Engineer: A surface rich in arginine and lysine, broken up by small polar groups and a few hydrophobic ones, asks a binder to handle charge and shape together. This site belongs to a MarR family winged helix-turn-helix transcriptional regulator from Shimia.

The target sequence is: MSEAKTPTDPEQQPDDLRGLPSYLLTRISHRYMKAIRTELKSVKLNTIATRVIAALRVFPGLTVNDLCSHTISEQPTMSHALDRLETDGLIFRKVHEDDSRIRQVYLTDKGHQMSEKVWPVILGMNNKMMQGISEEDRKTTLRTLSKMFDNVDQAR

The starting 64-residue minibinder is: DEYTEKEIKDAKEEMFEFGKDALAKNPNITKKELYKLLNDLIGFSGDGMGQAIIEVIDELVSLQ

The predicted pose of the binder on its target:
């Protein structure tokens, strides 16, 4: 009298890409980037310019390296984007008072006015992403995502 | 994820304007360098966008 073992042993289940956090993060990021690009087309800003304005709204005086980190972009692309933003009168750059090798970036008054158009779009997309998620789960999500970010940072 | 025709068109417009400015500032920029700039701008993540980048570069170079 023996029971046959089922073939559904949990340790023998096939891998499911959809259970991997990296799979979800990639797909979420892709959808977000497509949506935000569409929403911000009317303000005539490219994607990097939008991220720079948003970052500087929250963190005035970032260096070029800080901006690359915040916007996930390489220095040549950031340098070009900053040159255009400066030409458009949206940012200005200052040489650090104590170290001439350090350049800090700030929004102009026109840049701040532009940030007032950009920020609600960013918040709206984030609110849509969080629909139906409790405040407690939101806090846990942010904490967990922050830890995941720290875990992969060591590769730098 | 696949891109719609509109998403490709919008991305190409963004890339064209960015690349035009880059080419104006550095007329000697190579196609390889230009590809890196446009790829970084768009945050490439799927089929079809790589071809779109190449098409934009070819168009920009042909205008010199």
């Amino acid at each position: 009298m023996s029971e046959a073992k089922t073939p559904t042993d949990p340790e023998q289940q096939p891998d499911d890409l959809r259970g991997l956090p990296s799979y979800l993060l990639t797909r979420i990021s892709h959808r977000y980037m497509k949506a935000i690009r569409t929403e911000l087309k009317s303000v005539k800003l490219n994607t990097i310019a939008t991220r720079v304005i948003a970052a500087l709204r929250v963190f005035p005086g970032l260096t070029v390296n800080d901006l690359c980190s915040h916007t996930i972009s390489e220095q040549p692309t950031m340098s070009h984007a900053l040159d255009r933003l400066e030409t458009d009168g949206l940012i200005f750059r200052k040489v650090h008072e104590d170290d001439s090798r350090i350049r800090q970036v700030y929004l102009t008054d026109k840049g701040h006015q532009m940030s007032e158009k950009v920020w609600p779009v960013i918040l709206g997309m984030n609110n849509k992403m969080m629909q139906g998620i409790s405040e407690e789960d939101r806090k846990t999500t942010l904490r967990t995502l922050s830890k995941m970010f720290d875990n992969v940072d060591q590769a730098r | 994820d696949e891109y719609t025709e509109k998403e490709i068109k919008d991305a190409k417009e963004e890339m064209f304007e960015f690349g035009k400015d880059a080419l104006a500032k550095n007329p000697n920029i190579t196609k390889k360098e230009l590809y890196k700039l446009l790829n970084d701008l768009i945050g490439f993540s799927g089929d079809g966008m790589g071809q779109a980048i190449i098409e934009v570069i070819d168009e920009l170079v042909s205008l010199q």

Analyst: All structures and binding outcomes here are computed predictions, not measurements. Each variant is built on and compared with the reference, the best design so far.

Engineer: What happens with D21Q in the binder's first helix and D40H in its second?

Analyst: The variant ranks lower. In the reference, D21 forms a salt bridge with target R84. D40 rests against the target's S73, E74 and T77, hydrogen bonding to T77 and the E74 backbone. Both changes remove a negative charge, but the variant has no reliable placement, so its new contacts are unknown.

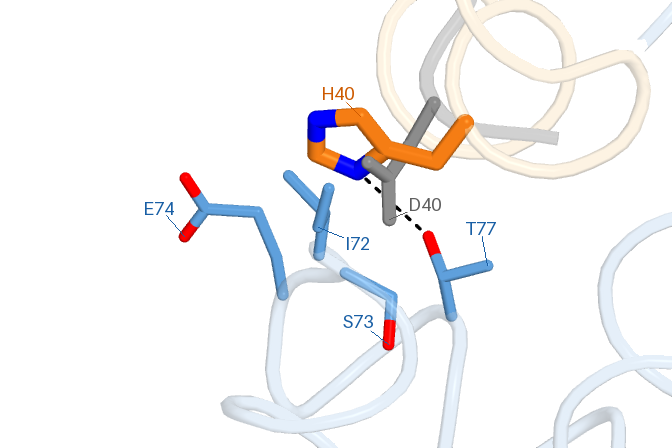
D40H near target S73, E74 and T77, with the old side chain gray, the new one orange and target residues blue. These views use one predicted model apiece and draw its polar contacts as dashes; some don't hold up in repeat predictions, and the text doesn't count them.

Engineer: And E13W in the first helix, with D40R?

Analyst: Predicted affinity is lower. E13 pairs with target K41, a salt bridge tryptophan cannot make, and arginine replaces a short hydrogen-bond acceptor with a long donor. Either could matter, and the binding arrangement is too uncertain to say.

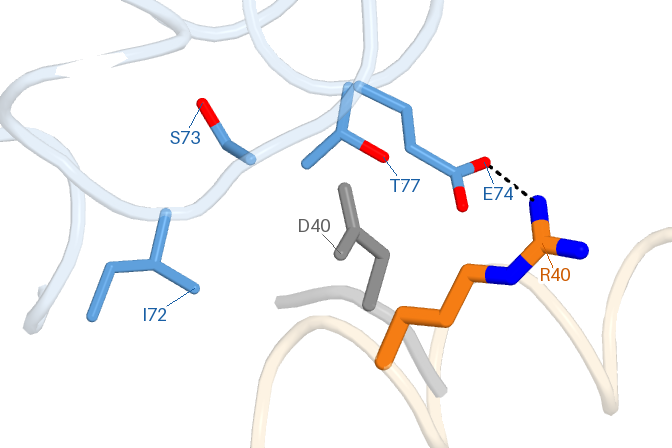
D40R beside target I72, S73, E74 and T77.

Engineer: How about A22E in the first helix, together with D40I?

Analyst: The modelled interaction gets weaker. A22 only grazes target H80, and glutamate adds length and charge there. Isoleucine has no polar side-chain atoms to keep D40's hydrogen bonds. That is a plausible cost, though no dependable complex emerges.

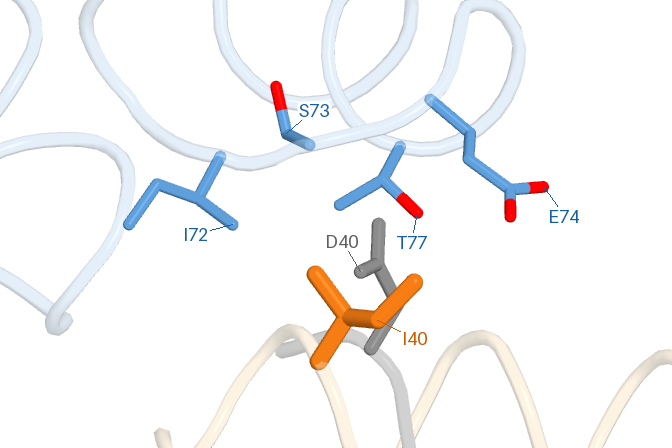
D40I with target S73, E74 and T77.

Engineer: Near the binder's N-terminus, what do E2D and E7V do?

Analyst: They rank lower. Target K34 hydrogen bonds to the backbone of E2 and forms a salt bridge with E7. Aspartate could in principle keep a backbone bond, whereas valine cannot pair with lysine. I suspect E7V, but the changes come together and the docking is unresolved.

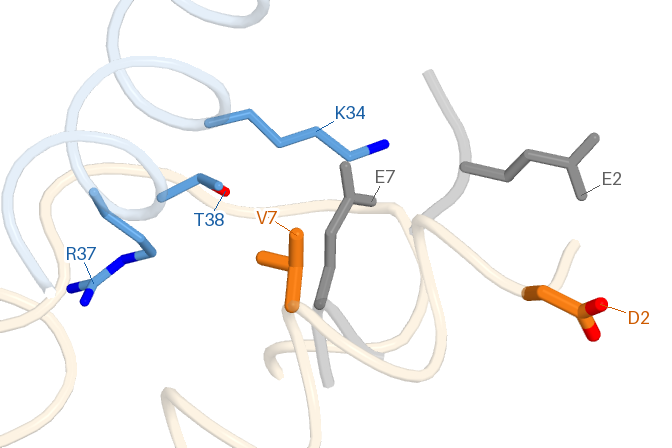
E7V and E2D near target K34, R37 and T38.

Engineer: Take Y3L in the opening loop and E14Y in the first helix.

Analyst: That pair has lower predicted affinity, with no trustworthy binding geometry. Y3 lies against target H30 and K34, where leucine would offer no flat ring. E14 forms a salt bridge with target R37, touches N46, and hydrogen bonds to T47's side chain and backbone. A bulky, neutral tyrosine probably cannot reproduce that network.

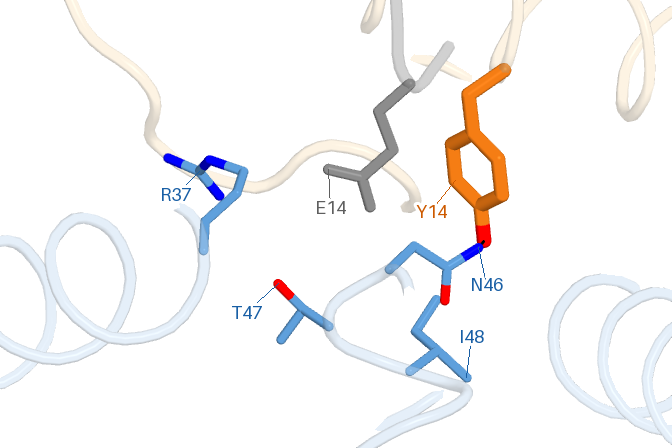
E14Y among target R37, N46, T47 and I48.

Engineer: What about D1Q at the terminus and D10S in the first helix?

Analyst: The modelled interaction weakens. D1 pairs with target R27 and touches H30, while D10 pairs with target K41. The replacements are polar but neutral, so lost charge attraction is a reasonable inference. Where they would sit remains unclear.

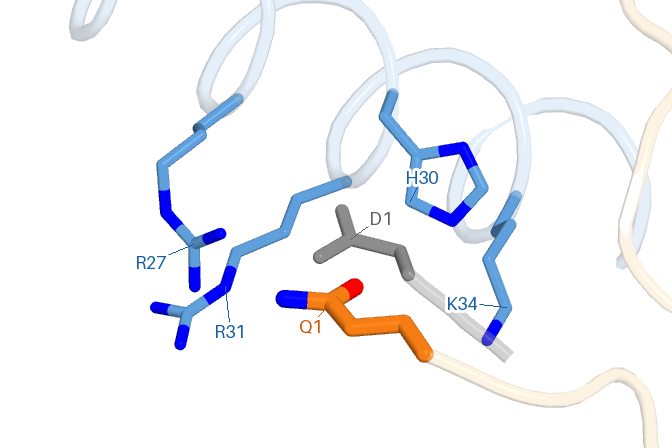
D1Q near target R27, H30, R31 and K34.

Engineer: Suppose the second helix takes L37W and D40P.

Analyst: It ranks below the reference. L37 nestles against target P76 and T77, where tryptophan would need more room. Proline removes D40's carboxylate and may distort the helix. Without a credible bound structure, these remain possibilities.

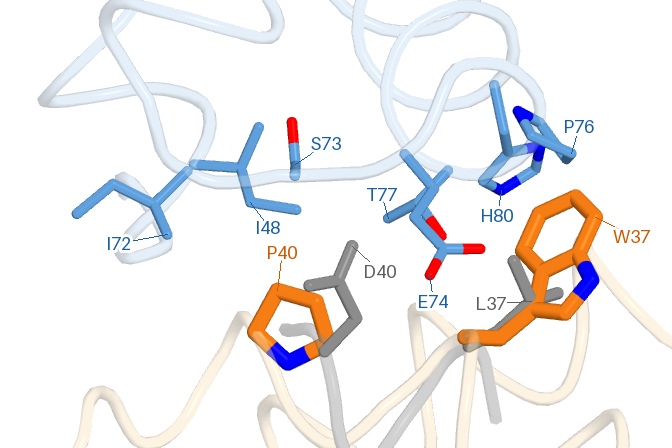
D40P and L37W near target S73, E74, P76 and T77.

Engineer: Further along that helix, how do L41Y and I42D fare?

Analyst: Predicted affinity is lower. The binder's L41 meets target N46 and I48, and I42 hydrogen bonds through its backbone to target R37. Aspartate might seem suited to arginine, but it sacrifices a hydrophobic side chain, and tyrosine may crowd its neighbours. The prediction settles on no clear arrangement.

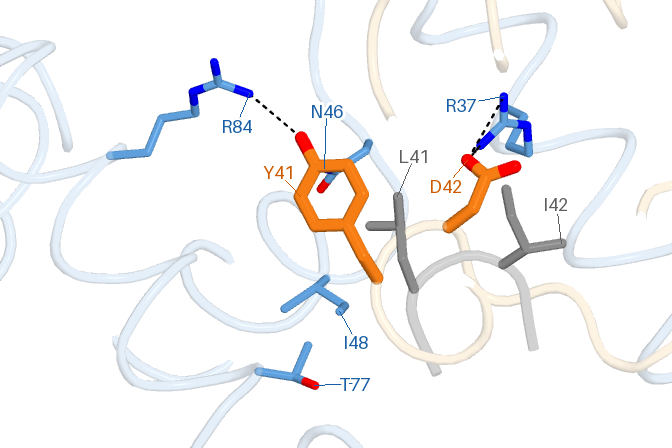
L41Y and I42D with target R37, N46 and I48.

Engineer: What comes of F18Q in the first helix plus D40K?

Analyst: A weaker modelled interaction, with the binder's position in doubt. F18 covers target T77, H80 and A81, a contact that flexible, polar glutamine may fill poorly. Lysine could look attractive near target E74, but D40 bonds to that residue's backbone, and lysine's amine cannot take over an acceptor's role.

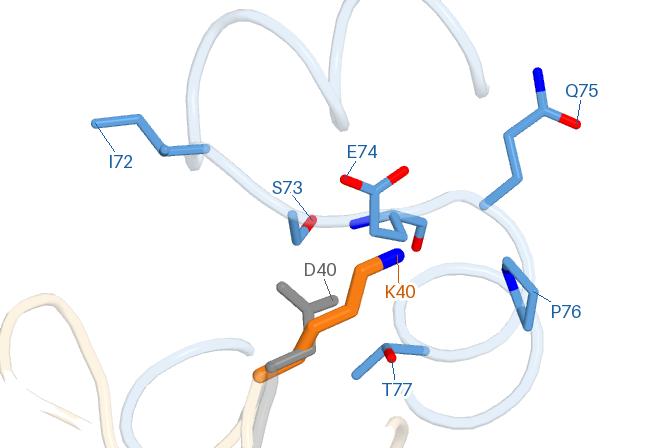
D40K, laid onto the earlier design's pose, near target S73, E74 and T77.

Engineer: And E7R with K36N, one in each of those helices?

Analyst: This variant ranks lower. E7R turns the partner of target K34 into a like charge, which may repel it. The binder's K36 only brushes target T77, so there is less evident contact to lose there. Neither new side chain can be placed with confidence.

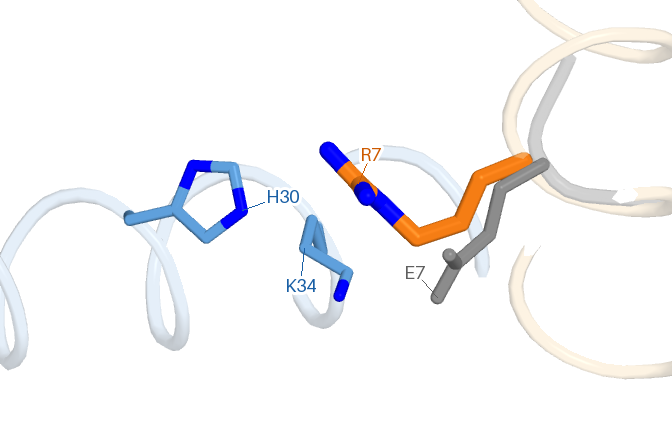
E7R, laid onto the earlier design's pose, beside target H30 and K34.

Engineer: What if E7R is paired with D1N?

Analyst: Predicted affinity is again lower, and the complex is poorly defined. Asparagine keeps roughly D1's shape but lacks the charge that pairs with target R27. Every variant replacing E7 has lost ground, consistent with target K34 preferring an acid, although E7 never changes alone.

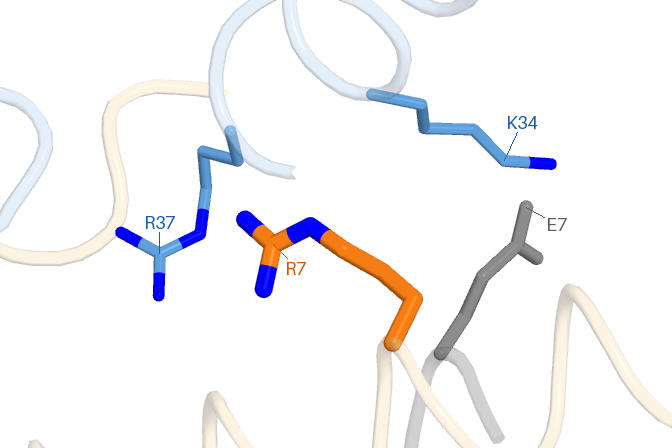
E7R near target K34 and R37.

Engineer: How do the neighbouring changes E13K and E14A turn out?

Analyst: The modelled interaction gets weaker. Lysine puts a positive charge where E13 pairs with target K41, and alanine removes the group linking E14 to target R37 and T47. Both look costly, though no firm binding mode is available to separate them.

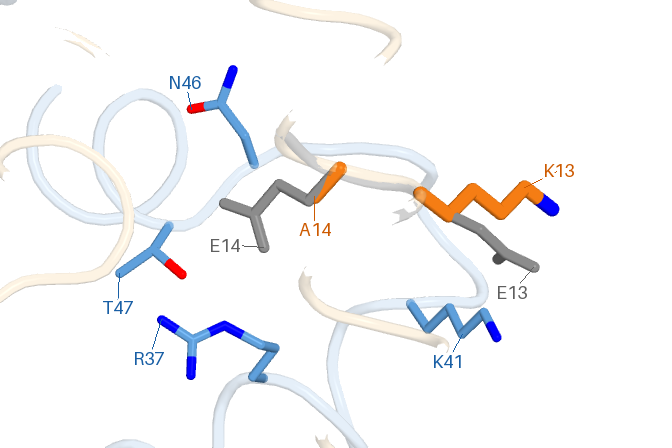
E14A and E13K, laid onto the earlier design's pose, with target R37, K41, N46 and T47.

Engineer: Consider I42M, with S45E in the loop after the second helix.

Analyst: It ranks about the same, so the reference stays. M42 lies against target R37, in place of I42's backbone hydrogen bond. S45 has no consistent partner, whereas E45 touches target M33 and K34, hydrogen bonds to the K34 backbone and forms a salt bridge with R37. The contacts do not explain why these additions bring no net gain.

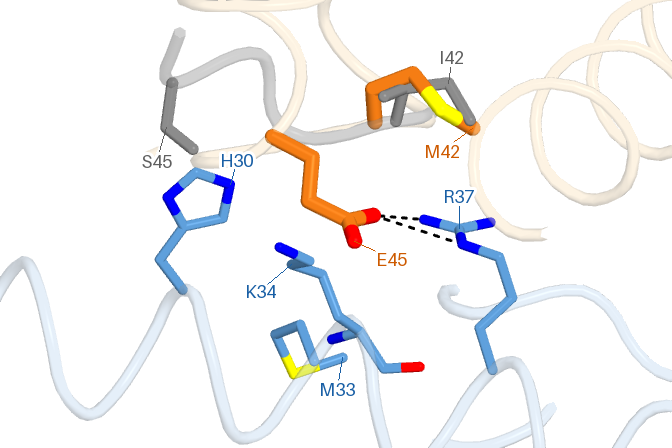
S45E and I42M near target M33, K34 and R37.

Engineer: What about E14A with K25H, late in the first helix?

Analyst: That ranks lower and yields no convincing placement. Alanine again removes E14's polar network. The binder's K25 pairs with target D83, and histidine, shorter and mostly neutral, is probably a poor substitute.

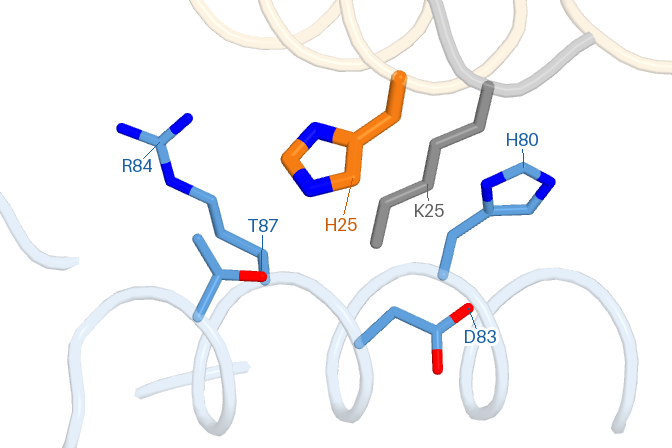
K25H near target H80, D83 and R84.

Engineer: And E13Q with D21L, both in the first helix?

Analyst: Predicted affinity is lower. These remove the charges that pair with target K41 and R84, respectively. That fits the earlier losses involving both positions, but the new contacts cannot be established.

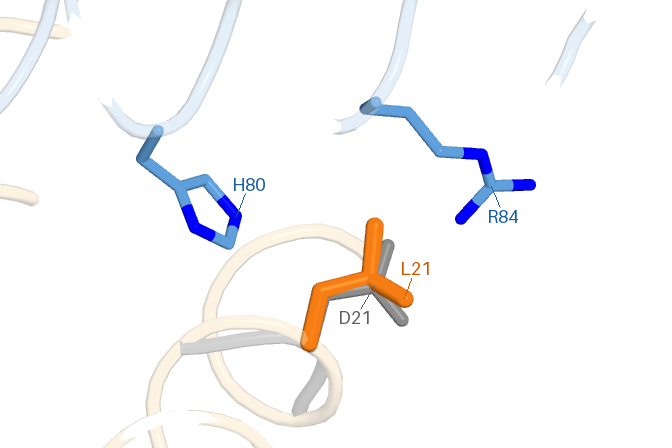
D21L, laid onto the earlier design's pose, beside target H80 and R84.

Engineer: What does A22V do alongside N26D, in the loop after the first helix?

Analyst: The variant ranks far higher and becomes the reference. Where alanine only skims target H80, valine sits against it. Neither N26 nor D26 has a lasting target contact, while the binder's K25 now also presses against target D83. Valine may fill a small gap, and aspartate may help through overall charge, but their contributions are not separated.

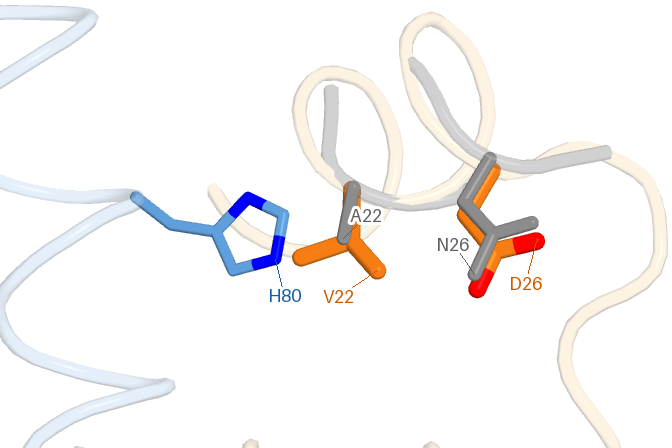
A22V and N26D near target H80.

Engineer: With those carried forward, what about D26E and I42M?

Analyst: The modelled interaction gets stronger, and both changes are kept. E26 touches and hydrogen bonds to target H80, plausibly because glutamate reaches further than aspartate. M42 again trades the backbone bond to target R37 for packing. I42M also appears in the variant that ranks level, but with a different partner, so neither change earns sole credit.

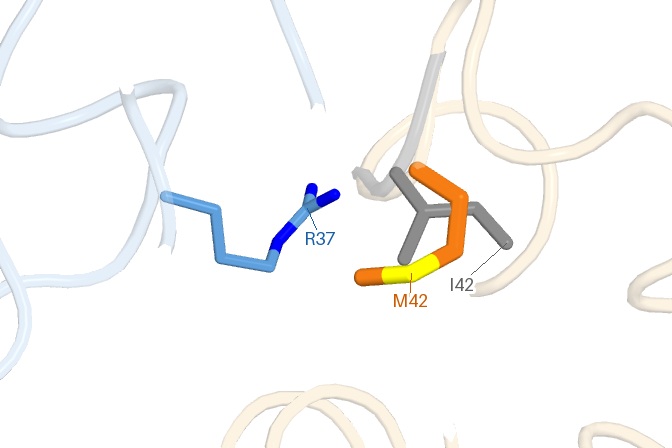
I42M beside target R37.

Engineer: Which design is best overall?

Analyst: That last one, carrying A22V, N26E and I42M relative to the start. It ranks far higher than the starting design and has a confidently predicted interface.

Its sequence is: DEYTEKEIKDAKEEMFEFGKDVLAKEPNITKKELYKLLNDLMGFSGDGMGQAIIEVIDELVSLQ

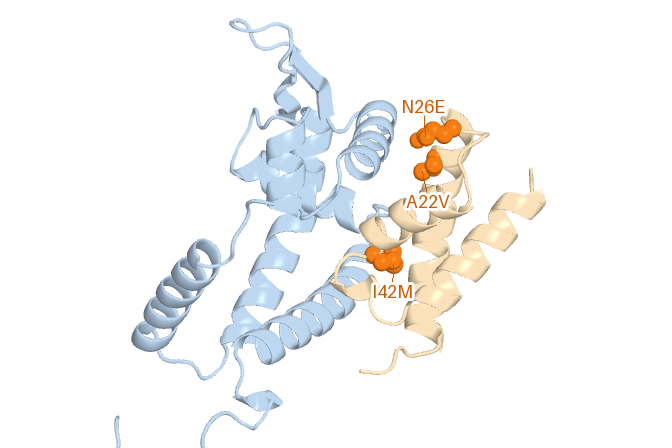
The final complex, with the target pale blue, the binder pale orange and side chains that differ from the start as orange spheres.

Engineer: So what does this target want from a binder?

Analyst: The predictions favor acids facing its basic residues: binder D1 at target R27 and R31, E7 at K34, D10 and E13 at K41, E14 at R37, and D21 at R84. Binder K25 supplies the opposite charge for target D83. Carboxylates also suit the hydrogen-bonding sites, with binder E14 at target T47 and binder D40 at target E74 and T77.

For packing, they favor keeping the binder's aromatic Y3 against target H30 and K34, and F18 against T77 and H80. Its leucines, L37 and L41, cover target P76 and T77, and N46 and I48, respectively, while its M42 lies along R37. Around target H80, the preferred design has a compact hydrophobic V22 and a longer polar E26.

Changes always come in pairs, so individual preferences are inferences. The pattern argues against neutralizing or reversing the paired charges, replacing D40, or putting large rings in place of the contacting leucines. It favors keeping that network intact while improving the fit around target H80.